Mutating an antibody Fv against human PPT2

Target, lysosomal thioesterase PPT2 (residues unprefixed): SYKPVIVVHGLFDSSYSFRHLLEYINETHPGTVVTVLDLFDGRESLRPLWEQVQGFREAVVPIMAKAPQGVHLICYSQGGLVCRALLSVMDDHNVDSFISLSSPQMGQYGDTDYLKWLFPTSMRSNLYRICYSPWGQEFSICNYWHDPHHDDLYLNASSFLALINGERDHPNATVWRKNFLRVGHLVLIGGPDDGVITPWQSSFFGFYDANETVLEMEEQLVYLRDSFGLKTLLARGAIVRCPMAGISHTAWHSNRTLYETCIEPWLS

Starting Fv (heavy chain H:, light chain L:, each numbered sequentially): VH: QVQLVQSGAEVKKPGSSVKVSCKASGGTFSDYAISWVRQAPGQGLEYLGYIIPIFGTAKYNEKFKGRVTITADKSTSTAYMELSSLRSEDTAVYYCARGPGFSDFWEGYFDYWGQGTMVTVSS VL: DVVMTQSPLSLPVTLGQPASISCRSSQSLVYRDGNTYLYWFQQRPGQSPRRLIYEVSNRDSGVPDRFSGSGSGTDFTLKISRVEAEDVGVYYCMQGTHWPYTFGQGTKLEIK

Backbone model:
Amino acid sequence: SYKPVIVVHGLFDSSYSFRHLLEYINETHPGTVVTVLDLFDGRESLRPLWEQVQGFREAVVPIMAKAPQGVHLICYSQGGLVCRALLSVMDDHNVDSFISLSSPQMGQYGDTDYLKWLFPTSMRSNLYRICYSPWGQEFSICNYWHDPHHDDLYLNASSFLALINGERDHPNATVWRKNFLRVGHLVLIGGPDDGVITPWQSSFFGFYDANETVLEMEEQLVYLRDSFGLKTLLARGAIVRCPMAGISHTAWHSNRTLYETCIEPWLS
Amino acid sequence: QVQLVQSGAEVKKPGSSVKVSCKASGGTFSDYAISWVRQAPGQGLEYLGYIIPIFGTAKYNEKFKGRVTITADKSTSTAYMELSSLRSEDTAVYYCARGPGFSDFWEGYFDYWGQGTMVTVSS
Amino acid sequence: DVVMTQSPLSLPVTLGQPASISCRSSQSLVYRDGNTYLYWFQQRPGQSPRRLIYEVSNRDSGVPDRFSGSGSGTDFTLKISRVEAEDVGVYYCMQGTHWPYTFGQGTKLEIK
Repeated sequence: SYKPVIVVHGLFDSSYSFRHLLEYINETHPGTVVTVLDLFDGRESLRPLWEQVQGFREAVVPIMAKAPQGVHLICYSQGGLVCRALLSVMDDHNVDSFISLSSPQMGQYGDTDYLKWLFPTSMRSNLYRICYSPWGQEFSICNYWHDPHHDDLYLNASSFLALINGERDHPNATVWRKNFLRVGHLVLIGGPDDGVITPWQSSFFGFYDANETVLEMEEQLVYLRDSFGLKTLLARGAIVRCPMAGISHTAWHSNRTLYETCIEPWLS
Repeated sequence: QVQLVQSGAEVKKPGSSVKVSCKASGGTFSDYAISWVRQAPGQGLEYLGYIIPIFGTAKYNEKFKGRVTITADKSTSTAYMELSSLRSEDTAVYYCARGPGFSDFWEGYFDYWGQGTMVTVSS
Repeated sequence: DVVMTQSPLSLPVTLGQPASISCRSSQSLVYRDGNTYLYWFQQRPGQSPRRLIYEVSNRDSGVPDRFSGSGSGTDFTLKISRVEAEDVGVYYCMQGTHWPYTFGQGTKLEIK
């Protein structure tokens, strides 16, 4: 039998968005128990990410308890950040495959339709004024906003991303790293035609330097310092990178070729 | 010029509920947080919570959690505060006030206030 | 909750003389972004509060220059250089750094 699969949705999203993914899993892994968590739907996805982590933690505990052999996580977009924080805060999680489906793991610095809808007169160059204020940090989008031109503000004011990345000191950082390293595999999925995640390499732990040149995962200080375990996982052979061109942000969970190539092999 | 116009005074019995409205004009309603603050007779100001109309999300002072509901209607540019299980100590003037917005960077905590709504709770 | 303590609570002042109101917080109001979210409000008799000062020392548009704010960390001051009859009312400090946002008790300014 197959391990249960837990699915965590993204910003302005809900469990319905994953109906095609559920169909693909049923076809290739019949009998697999798949739970798409129906929490923080729609506008509730704007709540602070630590609140979302707490709520999702409460939901996954009974599922993991009923599956001592382990579970898999499939986490889409903003949901990938929720899931990474879950793996850091849970000292007894039993996740084998953590599948990060086009998630802004190193942050977001892009003018998108979502951001224009939320902040209609703001541009990426001036959002730091809102996002790094105490008011701005009450919104999930601002919890992972990463302005490469105001890195001091990011490092000091981010209430979520700078902490889970180990970019700002935290008394729990050592424990969070230990917990995250319990994962069997980290599967990173994303691609250049996503259109929302900016830079798209954020899904692979790459990000801009101060000149907006993308530095890949192995060039990032968080990797080099092994702040939360990326270097250890890579050395262990536990990181899988699965880039795919031609897929827009809303299509990652409804593309059969993407599923068969990047997701299916990890659902043991 | 932004204006916040509140509903009229109310007299209520203990145990009932009151819903106060706050209609915004002269600006873009969905661009700003709307906060609720009360002032008991002869007393200072006490913060209840806020709503961000574009998101529809509300945040409450824990002191009032479970009794206060804050909502917004973008189509009418109106925010609402409902306080349930009223007690005599809830007698106060209730104000709405505008908070920070999304359209420009500025520090707009309570830069515009409604005229206040007197709520009297008596048996 | 952050406690905001104002002093004095009652401030009788002769017209034309200066006035000074102190506000002290139980925690630093410097947020991680380096800004200090401390505000001053005026409530004239029978009216809604009006914001005077935002972020410690910035006067709102239309606020006379006889009003000034200063301070840092946990200690803040509102000054009126020459009190006028229209300044009668209650003055509140408020902090916006720590949730829930909290107000001082108020300082009632009166002409003696």

All structures and effects reported here come from computational prediction, and none is measured.

1. Following H:I54M/H:G99E/L:G34A, the complex shows greatly impaired predicted binding. In the starting Fv, H:I54 in CDR-H2 packs against W117 and L118, while H:G99 in CDR-H3 and L:G34 in CDR-L1 make no steady target contact. The mutant cannot be placed reliably on the target, so contacts cannot explain the loss. Replacing glycines may strain or crowd the loops, but no single mutation can be blamed. The starting Fv remains the current lead.

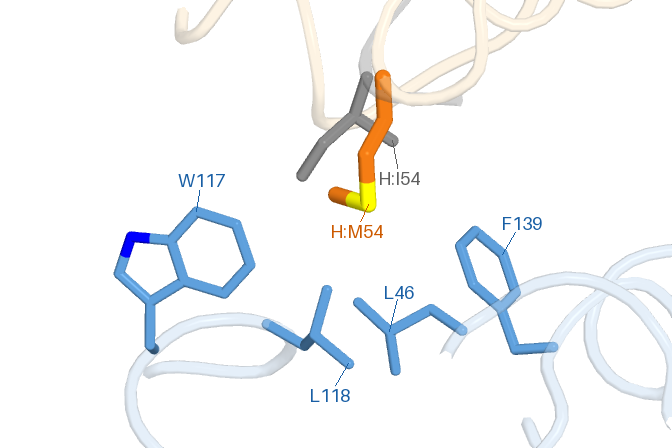
H:I54M near L46, W117, L118 and F139, with the old binder overlaid on the new pose (old side chain gray, new orange, target residues blue). Only one of the repeated predictions is pictured each time, with dashes for its possible hydrogen bonds; some don't hold up in repeat predictions, and the text doesn't count them.

2. The H:F102W variant's affinity is estimated to be close to that of the current lead. In CDR-H3, H:F102 sits against F119, W135 and F139 and makes a backbone hydrogen bond to S122. With tryptophan the pose shifts, and the larger ring meets L46, L118, F119, F139, I141 and C142. H:A33 and H:G101 gain contacts with W135, while the salt bridge from H:K59 to E138 is lost. This hydrophobic surface appears to accommodate either aromatic ring, and the mutation is not kept.

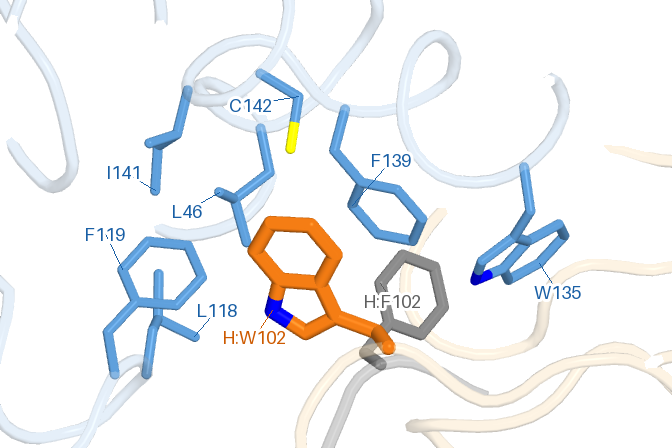
H:F102W with L46, L118, F119, W135, F139, I141 and C142, the old binder overlaid on the new pose.

3. Relative to the current lead, H:T57I/L:D33N greatly strengthens the predicted association. H:T57 in CDR-H2 only grazes R43 and E44, whereas isoleucine packs against L46. In CDR-L1, L:N33 keeps the aspartate's contact with Y132 and adds a hydrogen bond to its backbone. H:A33 and H:Y50 also settle against W135. Isoleucine offers more nonpolar surface than threonine, and asparagine can donate a hydrogen bond where a charged aspartate cannot, so either could contribute. This design becomes the current lead.

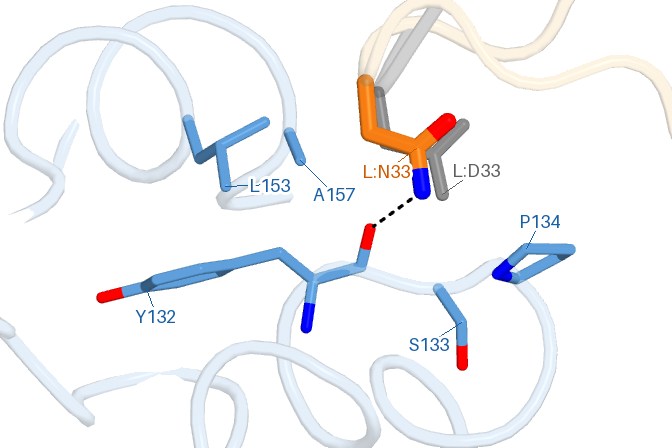
L:D33N beside Y132, S133, P134, L153 and A157.

4. Following H:I54M/H:F105Y, modelled binding is essentially unchanged. In the current lead, neither H:I54 nor the CDR-H3 residue H:F105 holds a steady target contact. Methionine only brushes W117 and L118, and tyrosine remains unengaged, which may explain the neutral result. Elsewhere, H:D104 gains backbone hydrogen bonds to T121 and S122, and H:I57 loses L46. Neither mutation is carried forward.

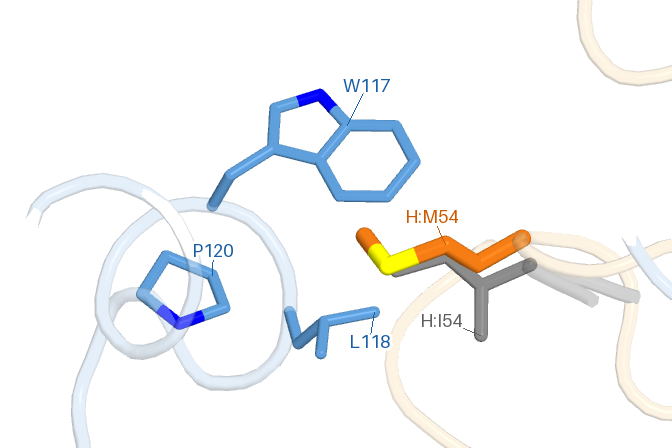
H:I54M with W117, L118 and P120.

5. The H:I57W variant's predicted affinity is about that of the current lead. Where isoleucine contacts L46, tryptophan spreads across E44, L46, R47 and F139 and hydrogen-bonds to E44. Its neighbours H:I54 and H:F55 also gain contacts, but L:R32 loses its hydrogen bonds to the backbone of N156 and A157. Gains in CDR-H2 may be offset by losses in CDR-L1. H:I57 stays.

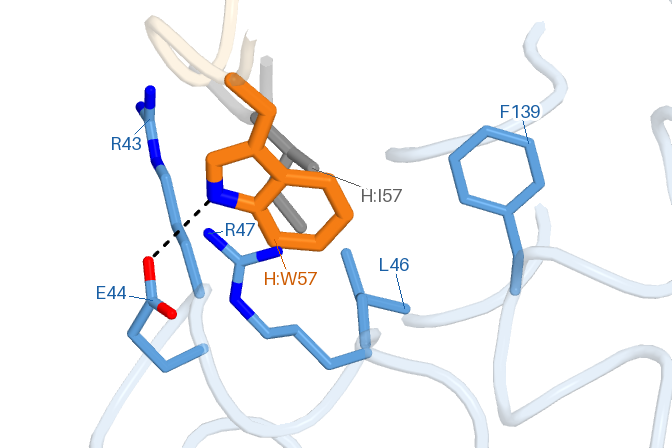
H:I57W among R43, E44, L46, R47 and F139.

6. Relative to the current lead, L:N33D/L:W99R does not appreciably alter the computed association. Aspartate gives up the backbone hydrogen bond to Y132 and only skims that region. L:W99 in CDR-L3 has no stable partner on the target, whereas arginine forms a salt bridge with E138. H:K59 loses its own bridge to E138, so the new charge pair seems to replace an existing one. L:R32 also loses its bonds to N156 and A157. The current lead stands.

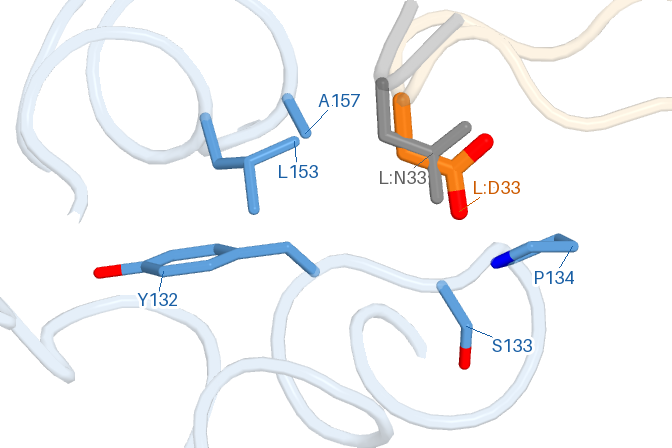
L:N33D with Y132, S133, P134, L153 and A157.

7. Following H:D31Y/H:Y50W, the complex shows improved predicted binding. H:D31 in CDR-H1 makes only glancing contact with T121, while tyrosine rests against P120. In CDR-H2, H:Y50 contacts W135, and the tryptophan replacing it reaches F139. H:I57 trades L46 for E44. Aromatic rings pack well against proline and phenylalanine, so better coverage of nonpolar surface is a plausible cause, though the two mutations' shares are unknown. Both enter the current lead.

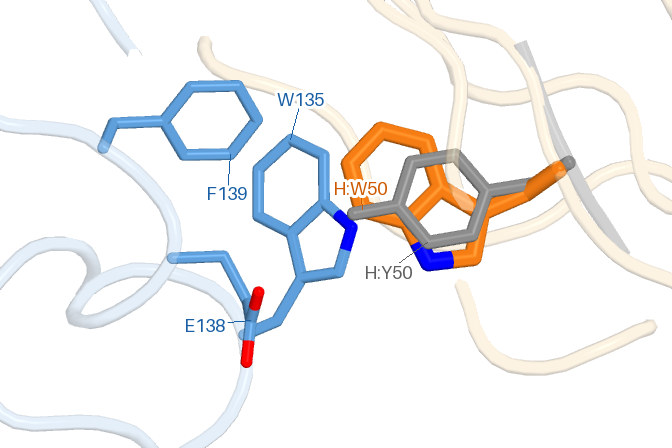
H:Y50W beside W135, E138 and F139.

8. The L:N33D/L:W99R variant, now built on design 7, has an estimated affinity slightly lower than that of the current lead. Aspartate again loses the hydrogen bond to Y132. Unlike the tryptophan it replaces, L:R99 engages the target, pairing with E138 and hydrogen-bonding to the P134 backbone. H:K59 gains a salt bridge with E51, but H:I52 loses W135, and H:I57 exchanges E44 and R47 for L46. The new contacts apparently fall just short of compensating, and the pair is dropped.

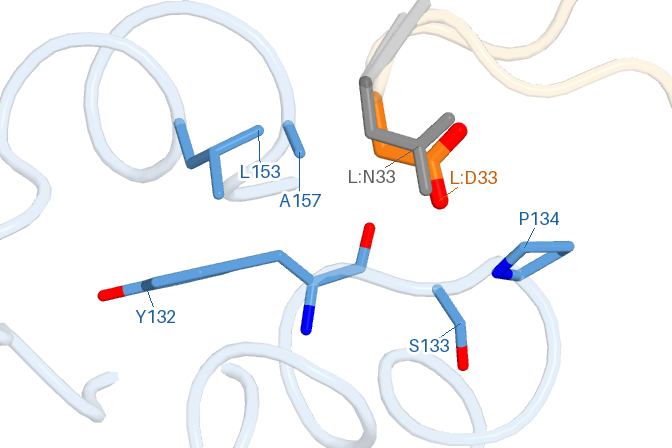
L:N33D near Y132, S133, P134, L153 and A157.

9. Relative to the current lead, H:I54M/H:K59R leaves the predicted association about the same. Methionine brings a previously unengaged position against W117 and makes a backbone hydrogen bond to R43. In CDR-H2, H:R59 preserves the lysine's packing and salt bridge with E138. Meanwhile H:F55 loses F139 and H:F102 loses W135, which may cancel any gain. The design is not retained.

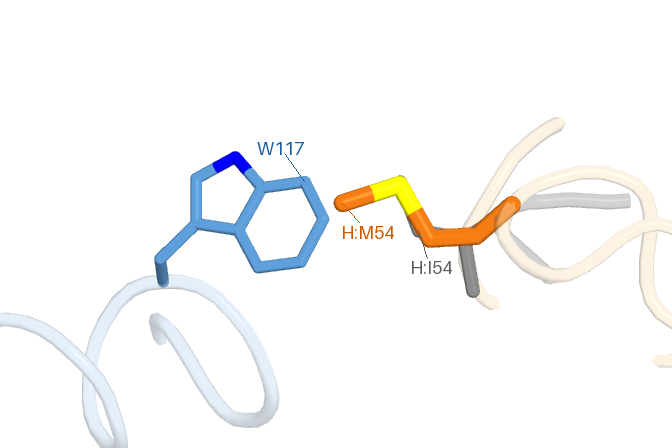
H:I54M next to W117.

10. Following H:K59R/L:G96A, the complex shows slightly improved computed binding. Arginine, like lysine, lies against E138 and forms a salt bridge with it. In CDR-L3, alanine makes only marginal contact with P134, as glycine does. The contacts do not explain the small gain or assign it to either mutation. This design becomes the current lead.

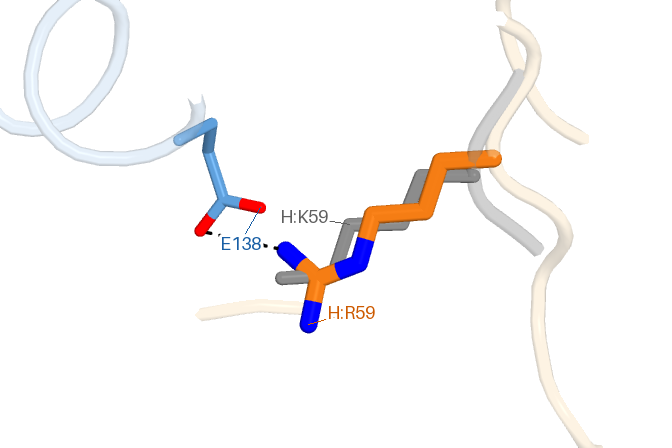
H:K59R next to E138.

11. The H:I54M/L:N33D/L:W99R variant's affinity is estimated to be close to that of the current lead. H:M54 reaches W117 and R43, and L:R99 pairs with E138, both from positions that had no steady contact. L:D33 packs against Y132 without the asparagine's hydrogen bond. H:R59 gains a salt bridge with E51 but approaches the like-charged R47, while H:I57 and H:A58 lose their hold on R47 and H:F55 loses F139. These changes seem to balance, and the current lead stays.

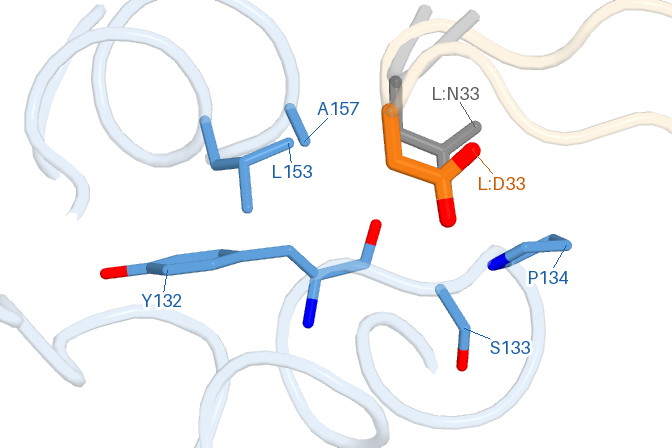
L:N33D shown with Y132, S133, P134, L153 and A157.

12. Relative to the current lead, H:S103T/L:N33D/L:W99R makes little difference to the modelled association. H:S103 in CDR-H3 lightly touches T121, S122 and I130, whereas threonine, with its extra methyl group, packs against T121. L:D33 contacts Y132 but lacks the backbone bond, and L:R99 again adds a bridge to E138. H:R59 stops packing against E138 and lies near both E51 and R47, while H:I57 and H:A58 lose R47. Contacts appear to be redistributed without net benefit, and nothing is carried forward.

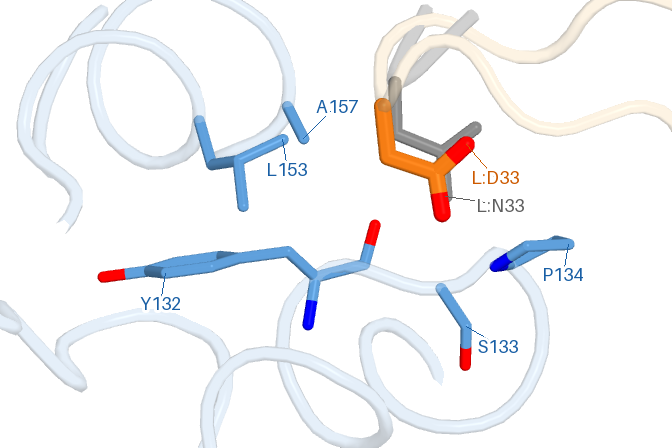
L:N33D alongside Y132, S133, P134, L153 and A157.

13. Following H:S103T/L:N33D, predicted binding is about the same. Here threonine only grazes T121, S122 and I130, just as serine does. Aspartate exchanges the Y132 hydrogen bond for faint contacts in that area, and H:I57 trades R47 for F139. The result suggests that the Y132 bond is not essential in this background. The current lead is unchanged.

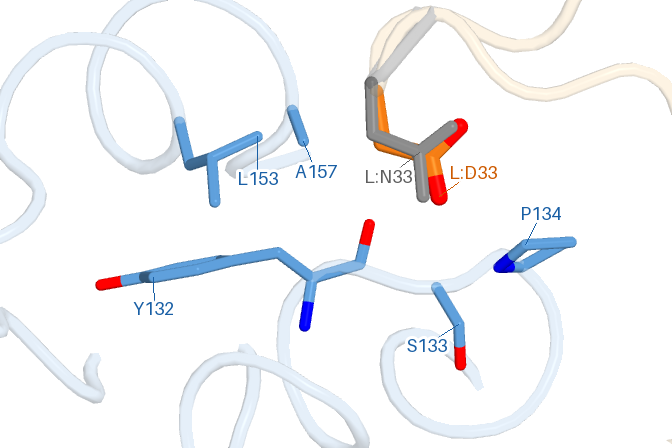
L:N33D and the target's Y132, S133, P134, L153 and A157.

14. The L:N33D/L:E55K variant's expected affinity is similar to that of the current lead. Aspartate again lacks the bond to Y132. In CDR-L2, neither L:E55 nor L:K55 steadily contacts the target, which may be why the charge reversal is tolerated. H:S103 gains hydrogen bonds to T121 and S122, and L:R32 meets A157. Against that, H:F55 loses F139, H:F102 loses W135 and H:D104 loses N126. The pair is not kept.

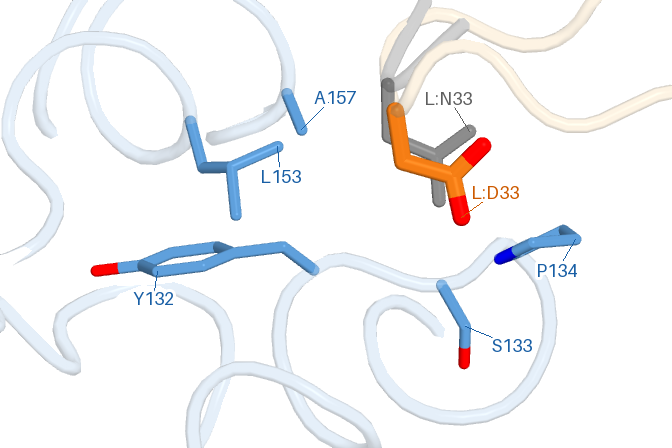
L:N33D in the vicinity of Y132, S133, P134, L153 and A157.

Design 10 is the best overall, carrying H:D31Y/H:Y50W/H:T57I/H:K59R/L:D33N/L:G96A. It is predicted to bind far better than the starting Fv, and its interface is modelled with confidence.

Final Fv: VH: QVQLVQSGAEVKKPGSSVKVSCKASGGTFSYYAISWVRQAPGQGLEYLGWIIPIFGIARYNEKFKGRVTITADKSTSTAYMELSSLRSEDTAVYYCARGPGFSDFWEGYFDYWGQGTMVTVSS VL: DVVMTQSPLSLPVTLGQPASISCRSSQSLVYRNGNTYLYWFQQRPGQSPRRLIYEVSNRDSGVPDRFSGSGSGTDFTLKISRVEAEDVGVYYCMQATHWPYTFGQGTKLEIK

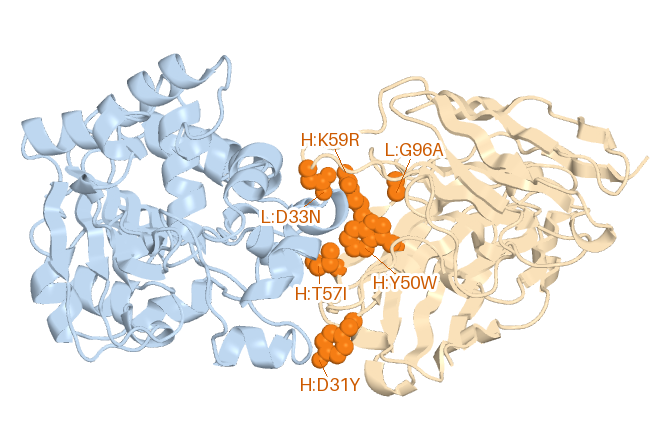
The whole final complex, with PPT2 pale blue, the Fv pale orange and the side chains that differ from the start as orange spheres.

The predictions favor a binder that covers the hydrophobic surface around W135 and F139 with aromatic and aliphatic side chains. H:W50 and H:F102 contact both residues, supported by H:A33, H:P100 and the H:G101 backbone at W135, and by H:I52 and H:F55 at F139. Beside this patch, they favor a nonpolar residue at H:57, against R43, E44, L46 and R47, and an aromatic ring at H:31, against P120. Every gain comes from paired mutations, so these individual preferences are inferences.

Around that core, the predictions favor a positive side chain at H:59 facing E138, with L:Y31 and L:Y37 against P134 and L:R32 bonding to the N156 backbone. Asparagine at L:33 supplies a hydrogen bond to Y132, although designs that restore aspartate alongside other mutations lose little or nothing.

Extra contacts alone bring no predicted benefit: tryptophan at H:57 or H:102 is neutral, and designs with a second positive partner for E138 at L:99, always accompanied by L:N33D, are neutral or slightly worse. The clearest thing to avoid is H:I54M/H:G99E/L:G34A. Because H:I54M is tolerated in other designs, the cautious choice is to keep the glycines at H:99 and L:34.